The target is a DUF1330 domain-containing protein.

Target sequence: MSSILPNDEALRALASNPDESIVVMLNLLKFRGEEGAQAYGRYMKNVSKILEARGARVVYSGKATELLVGDETWDAIILVEYPSRKVFLEMINSPEYQKAHVDREQGLERTVLYAMSSMGEGERFSK

Starting antibody Fv, numbered sequentially along each chain: VH: DVQLQESGPSLVKPSQTLSLTCSVTGDSIYFQLQSWIRKFPGNRLEYMGYVAYDGSTEYNPSLKSRISITRDTSKNQYYLDLNSVTTEDTATYYCANYPLYYWGQGTLVTVSA VL: DIVLTQSPATLSVTPGNSVSLSCRASQSIYSKLHWYQQKSHESPRLLIKYASILESGIPSRFSGSGSGTDFTLSINSVETEDFGMYFCQQLGDWPLTFGGGTKLEIK

Here is the predicted structure of the unmutated complex.
């Protein structure tokens, strides 16, 4: 298992979720210095073709600047929209992604990857 | 943690097919390329190829059409077939993930008449 | 194929001394190089990822450096458990390839 990829339990949970709608993947990124940021740039250049071929897209990217609340620091955030959880799983299992992922692993000191369901207007956080 | 274990015959005759199984426990082969590597007498290592979850493969050109790597995801197993072996195929065979973080224990396969 | 040349082929050392092992690539692989240890009757064990990143659980006396074509594995204050074979491996181009190994043995 790559230290940056989800473990088997998390992947089984994602795969068993019956929701077939659009999913947004939240990526919090902490780079391994400047060399790490450059490696992540290579990863993103290569992966953009893979995303496009599978109907996925980057819907937001930003550099972190001021930490206003909390004590965890990050360098960047990227939100990637996938047509479904299945498309995401097919992508990460593909040979072309696995080869590109070596640059991601070199680039990141630490990361968070969360699958997110977009909320509709009026949808509550509570049940 | 992932554990990998090779199994199969230790002796194969020339011109036959060498067939090995890798059993994976801990994590599934679901999101990893599943590789075979061999170590010849004299400590030379050769990466042989991989199979992906979707069944796609890529092989070392040195093995050309002699090699086949397949998988059974329901059993968490993947397989090596090496056709038309010669004594030069005598080696210790390892299964491993890509990019080679976890290795099996290895199994010595001797090709002799 | 990318050729990795390891030197020396054999390195004799008294425990407590420090050593450096060399791996040279036939073309630039950036930092896409892994280091492995293989003791007798064991499988290869990953030590260093991407030239310089210490794998979890590996003692801090191991370190890696280099980029491009020239790479070094250093072991500070060699312990008796460190004797065995060391291999470098590249991820810069298909197919993946390995160096010929360095045997670290007791002097």
């Amino acid at each position: 298992m790559s230290s940056i990829l989800p473990n088997d339990e998390a992947l089984r949970a994602l795969a068993s979720n019956p929701d077939e709608s659009i999913v947004v993947m939240l990526n919090l990124l902490k780079f391994r210095g400047e060399e790490g940021a450059q490696a992540y740039g290579r990863y993103m250049k290569n992966v953009s073709k893979i995303l496009e071929a599978r109907g996925a897209r980057v819907v937001y990217s930003g550099k972190a600047t001021e930490l206003l609340v909390g004590d965890e620091t990050w360098d960047a955030i990227i939100l990637v929209e996938y047509p479904s959880r299945k498309v995401f799983l097919e992508m990460i299992n593909s040979p072309e992604y696995q080869k590109a992922h070596v640059d991601r692993e070199q680039g990141l000191e630490r990361t968070v990857l969360y699958a997110m369901s977009s909320m509709g207007e009026g949808e509550r956080f509570s049940k | 943690d992932v554990q990998l274990q090779e199994s199969g015959p230790s002796l194969v005759k020339p011109s036959q097919t060498l067939s090995l199984t890798c059993s994976v426990t801990g994590d599934s082969i679901y999101f990893q390329l599943q590789s075979w590597i061999r170590k010849f007498p004299g400590n030379r290592l050769e990466y042989m190829g991989y199979v992906a979850y979707d069944g796609s493969t890529e092989y070392n050109p040195s093995l050309k059409s002699r090699i086949s790597i397949t998988r059974d995801t329901s059993k968490n197993q993947y397989y090596l077939d090496l056709n038309s072996v010669t004594t030069e195929d005598t080696a210790t065979y390892y299964c491993a993930n890509y990019p080679l973080y976890y290795w099996g224990q290895g199994t010595l396969v001797t090709v002799s008449a | 194929d990318i050729v990795l040349t390891q030197s020396p082929a054999t390195l004799s050392v008294t425990p407590g001394n420090s050593v450096s092992l060399s791996c040279r690539a036939s073309q630039s692989i950036y930092s896409k190089l892994h280091w492995y240890q293989q003791k007798s009757h064991e499988s290869p064990r990953l030590l260093i990822k991407y030239a310089s990143i210490l794998e979890s659980g590996i003692p801090s006396r191991f370190s890696g450096s280099g980029s491009g074509t020239d790479f070094t594995l250093s072991i500070n204050s060699v312990e008796t458990e460190d004797f065995g074979m060391y291999f470098c491996q590249q991820l810069g181009d298909w197919p993946l390839t390995f160096g010929g190994g360095t045997k670290l043995e007791i002097k």

Nothing here is measured: all structures and outcomes are computed predictions.

## Step 1: A methyl group in CDR-H2

What does heavy-chain Ala52Gly do? It is computed to be favorable, and the variant becomes the reference, the design on which the next edit is built and judged. Alanine rests against target Pro95, whereas glycine only grazes it. Less contact does not explain the gain, though removing the methyl group may let the loop settle differently against the target helix.

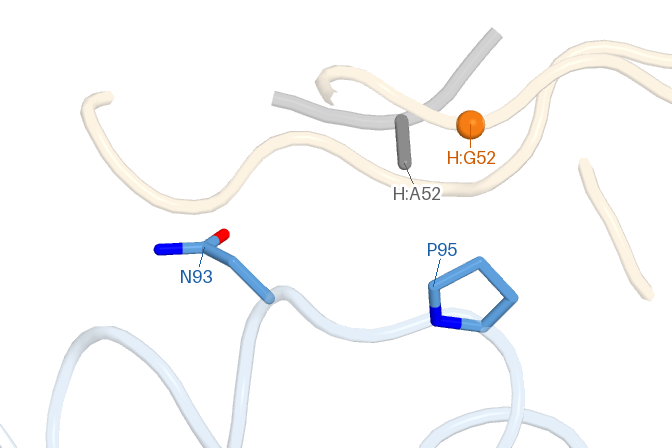
Heavy-chain Ala52Gly near target Asn93 and Pro95, with the old side chain in gray, the new residue in orange and the target in blue. Here and below, any dashes link polar atoms that lie close in one sampled model; a bond that most other predictions lack is treated as absent in the text.

## Step 2: A larger ring in CDR-L2

How does light-chain Tyr50Trp fare? The swap is computed to be strongly unfavorable, so the reference stays. Tyrosine lies against target Val102, Glu105 and Gln106, and hydrogen bonds to Glu105 and the backbone of Val102. The variant cannot be placed reliably on the target. Tryptophan is bulkier and has no hydroxyl, so it probably cannot reproduce this combination of fit and hydrogen bonding.

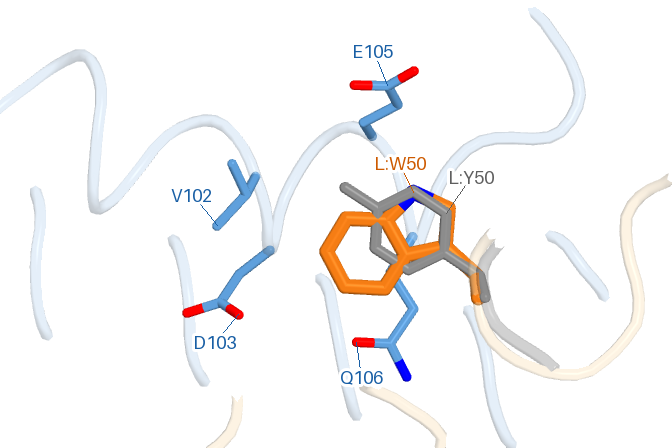
Light-chain Tyr50Trp beside target Val102, Asp103, Glu105 and Gln106.

## Step 3: The first loop of each chain

What comes of heavy-chain Ile29Val + Leu33Pro + light-chain Tyr30Asn? Together they are computed to be highly unfavorable, and none is kept. In the reference, heavy-chain Ile29 touches target Leu11, and light-chain Tyr30 leans on target Arg42. Heavy-chain Leu33 meets target Pro95 and Gln98, with its backbone hydrogen bonded to the latter.

No dependable complex emerges after the edits. Proline is a plausible culprit because it restricts the backbone and lacks an amide hydrogen, but the other edits also shrink side chains that touch the target.

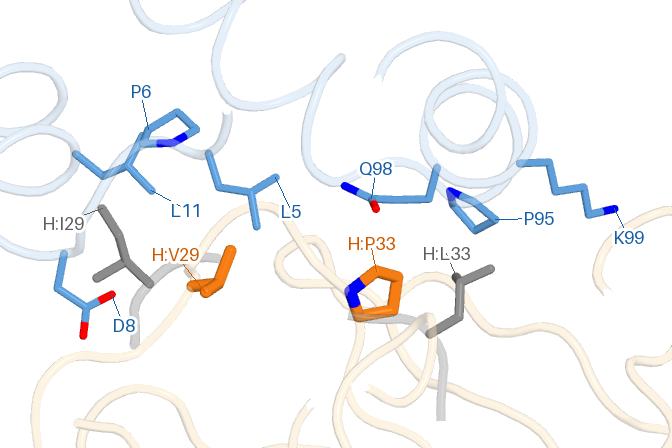
Heavy-chain Ile29Val + Leu33Pro with target residues including Leu11, Pro95 and Gln98.

## Step 4: Facing the acidic residues

What happens with heavy-chain Tyr101His + light-chain Lys32Ser? The reference holds, as the pair is computed to be very unfavorable. Heavy-chain Tyr101 hydrogen bonds to target Glu105. Light-chain Lys32 lies on target Val102 and forms a salt bridge with Asp103, despite the like charge of target Arg42 nearby.

The variant's position on the target is uncertain. Serine cannot make the salt bridge, and histidine may not reach as far as tyrosine's hydroxyl, so either could loosen the hold on this acidic stretch.

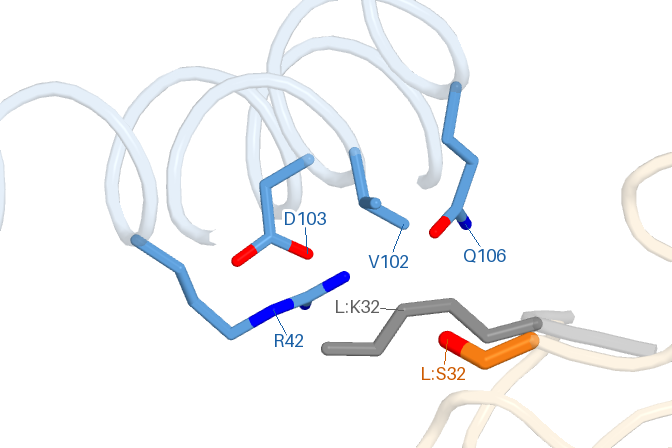
Light-chain Lys32Ser, laid onto the reference pose, near target Arg42, Val102, Asp103 and Gln106.

## Step 5: A set of aromatic swaps

Where does heavy-chain Ser28Tyr + Tyr30Phe + light-chain Trp94Phe lead? This combination is computed to be favorable and becomes the reference. Heavy-chain Tyr30 contacts target Leu5, Ile92 and Gln98, while its replacement sits among Leu5, Pro6, Tyr97 and His101 and hydrogen bonds to Gln98 through its backbone. A ring without a hydroxyl may suit this largely nonpolar patch better.

Heavy-chain position 28 trades a hydrogen bond with target Asp8 for a glancing touch, and light-chain position 94 has no lasting contact either way. Heavy-chain Phe31 loses backbone hydrogen bonds to target Asn93 and Gln98 but picks up Leu5, and heavy-chain Gln32 reaches target Asn93. The credit cannot be assigned to any single edit.

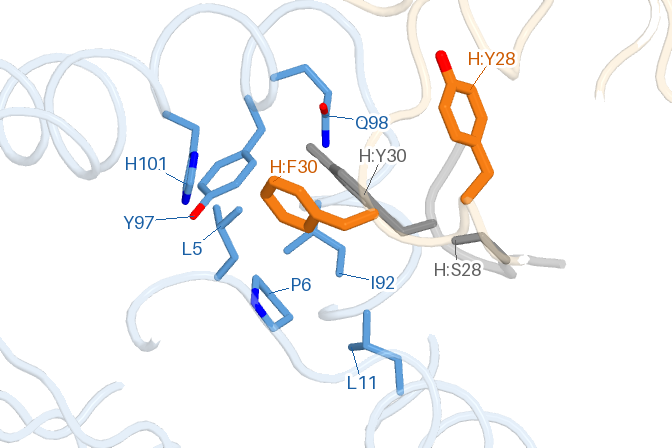
Heavy-chain Ser28Tyr + Tyr30Phe with target residues including Leu5, Pro6, Tyr97 and His101.

## Step 6: A longer acid

Does the extra methylene of heavy-chain Asp54Glu matter? It does: the edit is computed to be unfavorable and is dropped. Aspartate sits against target Pro95, but glutamate merely brushes Asn93. Heavy-chain Phe31 gains contacts with target Asn93 and Gln98, yet heavy-chain Ile29 leaves target Leu11, and heavy-chain Phe30 leaves target Pro6 and Tyr97. The longer side chain seems to disturb the nonpolar packing of the neighboring loop.

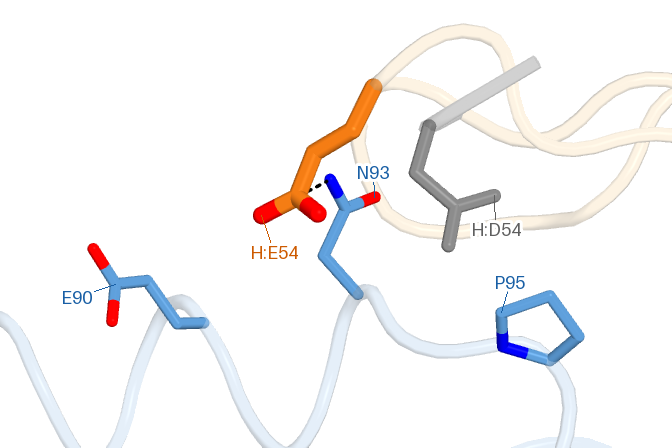
Heavy-chain Asp54Glu near target Glu90, Asn93 and Pro95.

## Step 7: Adding negative charge

How does the target receive heavy-chain Leu33Glu + Tyr101Asp? The effect is computed to be strongly unfavorable, leaving the reference unchanged. Heavy-chain Leu33 covers target Pro95 and Gln98, and heavy-chain Tyr101 hydrogen bonds to target Glu105. With no trustworthy pose for the variant, we can only infer the cause: one carboxylate would be partly buried against a proline ring, and the other would face a like charge.

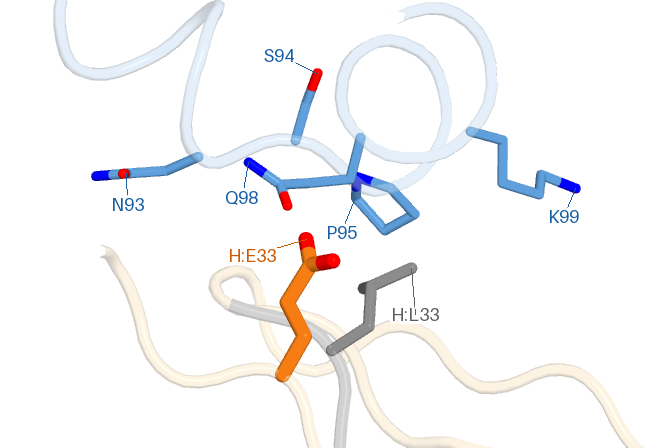
Heavy-chain Leu33Glu, laid onto the reference pose, near target Pro95, Gln98 and Lys99.

## Step 8: An isomer and a positive charge

What about heavy-chain Ile29Leu + Tyr101Arg? This pair is computed to be unfavorable and is set aside. Isoleucine touches target Asp8, Leu11 and Arg12, while leucine here keeps only Leu11. Arginine might look like a natural partner for target Glu105, but it finds no stable contact, and tyrosine's hydrogen bond is gone. Packing against target Leu5, Arg42 and Val102 also thins elsewhere. An opposite charge apparently offers little unless the geometry lets it pair.

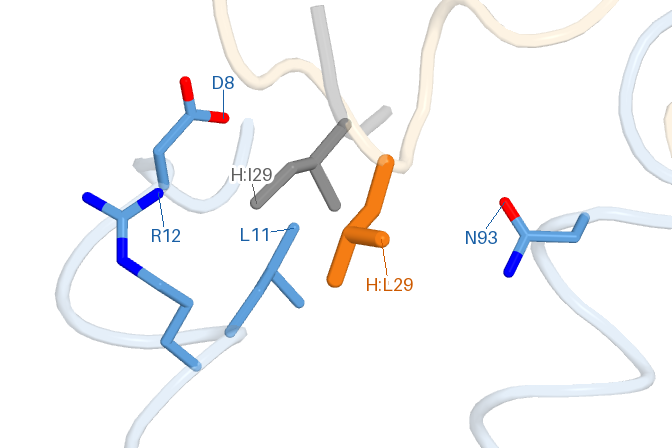
Heavy-chain Ile29Leu near target Asp8, Leu11, Arg12 and Asn93.

## Step 9: Position 30 on both chains

What follows from heavy-chain Phe30Tyr + light-chain Tyr30Asn? The result is computed to be highly unfavorable, and neither edit carries forward. With its hydroxyl restored, the heavy-chain ring leaves the patch of target Leu5, Pro6, Tyr97 and His101 for Asp8 and Leu11. The light-chain asparagine fails to keep tyrosine's contact with target Arg42.

The binder shifts, and heavy-chain Asp27 loses its salt bridge to target Arg12. This fits a preference for phenylalanine in the patch, although the light-chain edit could be responsible too.

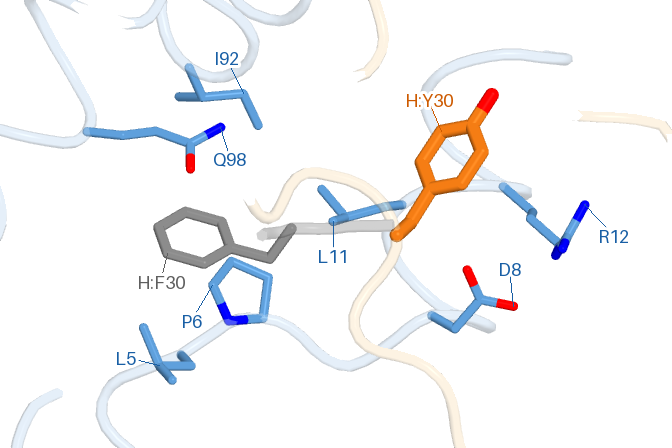
Heavy-chain Phe30Tyr with target residues including Leu5, Pro6, Asp8 and Leu11.

## Step 10: Proline early in CDR-H1

What is the effect of heavy-chain Asp27Pro? Proline is computed to be unfavorable here, so aspartate stays. The aspartate lies against target Asp8, a like charge, but also forms a salt bridge with Arg12. Proline only skims Asp8. Along the loop, new contacts form with target Leu5, Ile92 and Gln98, while others with Leu11, Pro6 and Tyr97 disappear. Losing the salt bridge and constraining the backbone probably outweigh any relief from repulsion.

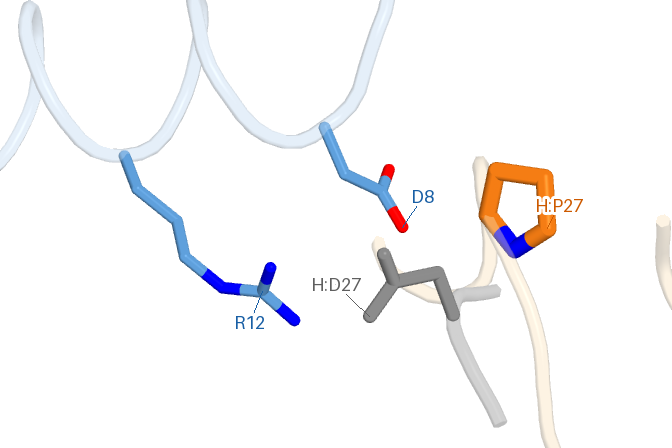
Heavy-chain Asp27Pro beside target Asp8 and Arg12.

## Step 11: Smaller side chains in CDR-L1

How does light-chain Tyr30Asn + Lys32Ala turn out? It is computed to be very unfavorable, and the reference stands. The edits remove both the ring that rests on target Arg42 and the lysine that spans target Val102 and Asp103, and no reliable pose results. Each position has already featured in a large setback, which suggests that the loop matters, though neither is tested alone.

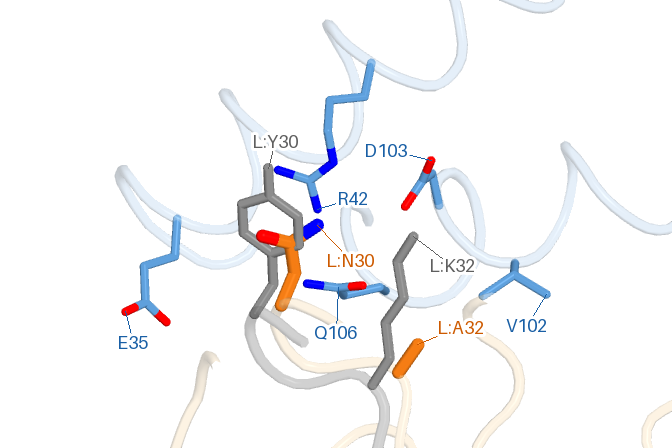
Light-chain Tyr30Asn + Lys32Ala with target residues including Arg42, Val102 and Asp103.

## Step 12: Around target Asn93

What does heavy-chain Gln32Thr + Tyr53Leu bring? The pair is computed to be favorable, giving a new reference. Glutamine simply lies against target Asn93 and Gln98. Threonine still touches Asn93, hydrogen bonds to that residue's backbone, and uses its own backbone to bond with Gln98. Leucine settles against Asn93, which tyrosine hardly reaches. Shorter side chains may allow a closer fit to the helix, with either edit or both contributing.

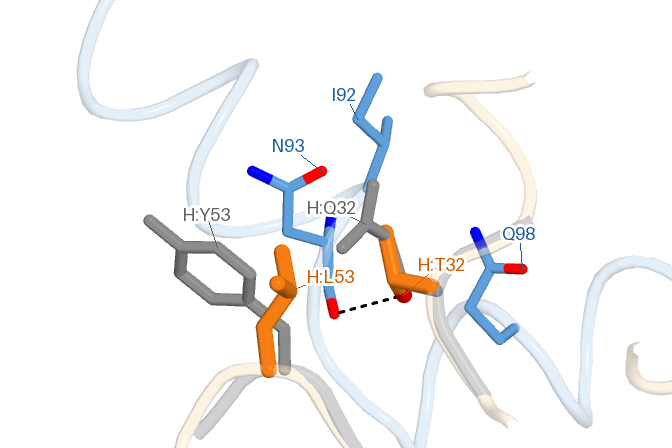
Heavy-chain Gln32Thr + Tyr53Leu near target Ile92, Asn93 and Gln98.

## Step 13: A charge reversal

What happens with light-chain Lys32Glu + Ser56Leu? These edits are computed to be strongly unfavorable and are discarded. Glutamate could in principle pair with target Arg42, but it would also face Asp103, the lysine's partner. Instead the binder adopts a different pose, with the glutamate bridging to target Lys99. Light-chain position 56 has no persistent contact before or after, making the charge reversal the likelier cause.

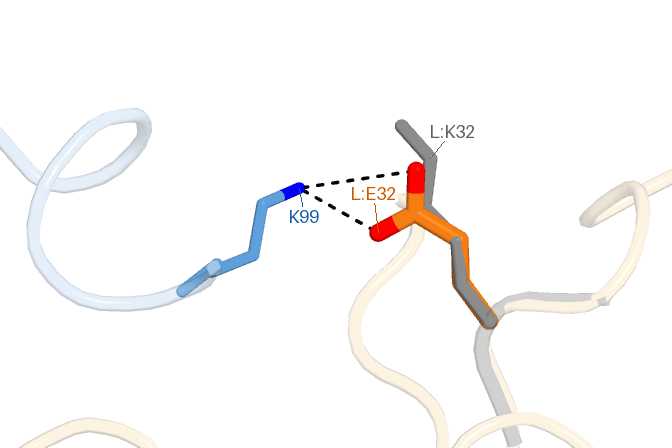
Light-chain Lys32Glu near target Lys99, with the old binder laid onto the new pose.

## Step 14: An isomer and a hydroxyl

How does heavy-chain Ile29Leu + Tyr98Phe compare with the reference? It is computed to be favorable, and both edits are kept. Leucine preserves isoleucine's contacts with target Asp8, Leu11 and Arg12, including the backbone hydrogen bond to Asp8. Phenylalanine stays against target Lys99 and also reaches Val102, a nonpolar neighbor that plausibly suits a ring with no hydroxyl.

The same leucine appears in step 8 with the opposite outcome. That points to the arginine as the problem there, without showing that leucine itself helps.

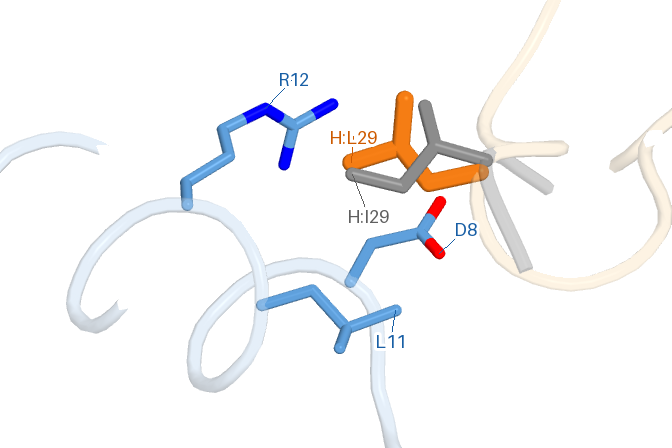
Heavy-chain Ile29Leu beside target Asp8, Leu11 and Arg12.

## The resulting design

The step 14 design is the best overall, computed to be far more favorable than the start, with a confidently predicted interface. It carries heavy-chain Ser28Tyr + Ile29Leu + Tyr30Phe + Gln32Thr + Ala52Gly + Tyr53Leu + Tyr98Phe + light-chain Trp94Phe.

Final sequence: VH: DVQLQESGPSLVKPSQTLSLTCSVTGDYLFFTLQSWIRKFPGNRLEYMGYVGLDGSTEYNPSLKSRISITRDTSKNQYYLDLNSVTTEDTATYYCANFPLYYWGQGTLVTVSA VL: DIVLTQSPATLSVTPGNSVSLSCRASQSIYSKLHWYQQKSHESPRLLIKYASILESGIPSRFSGSGSGTDFTLSINSVETEDFGMYFCQQLGDFPLTFGGGTKLEIK

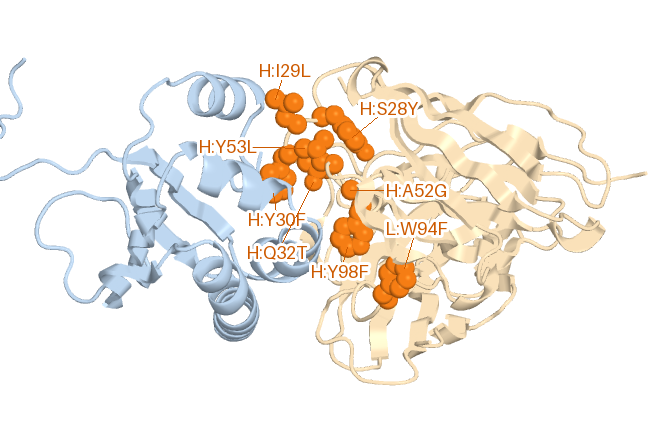
The final complex, with the target in pale blue, the binder in pale orange and side chains that differ from the start as orange spheres.

## What this target wants

On the heavy chain, the predictions favor close nonpolar packing: Leu29 or Ile29 against target Leu11, Phe30 among target Leu5, Pro6, Tyr97 and His101, Leu33 on target Pro95, and Phe98 against target Lys99 and Val102. Near target Asn93 and Pro95, they favor the more compact heavy-chain Thr32, Gly52 and Leu53.

The target's charges call for well-placed partners. Heavy-chain Asp27 and Glu58 pair with target Arg12 and Lys99, respectively, light-chain Lys32 pairs with target Asp103, and light-chain Tyr30 lays its ring on target Arg42. Target Glu105 is held by heavy-chain Tyr101 together with light-chain Lys49 and Tyr50.

Single edits argue against tryptophan at light-chain position 50, proline at heavy-chain position 27 and a longer acid at heavy-chain position 54. With less certainty, because those edits come in groups, the predictions also favor keeping proline and acids out of heavy-chain position 33, and leaving heavy-chain Tyr101 and light-chain Tyr30 and Lys32 in place.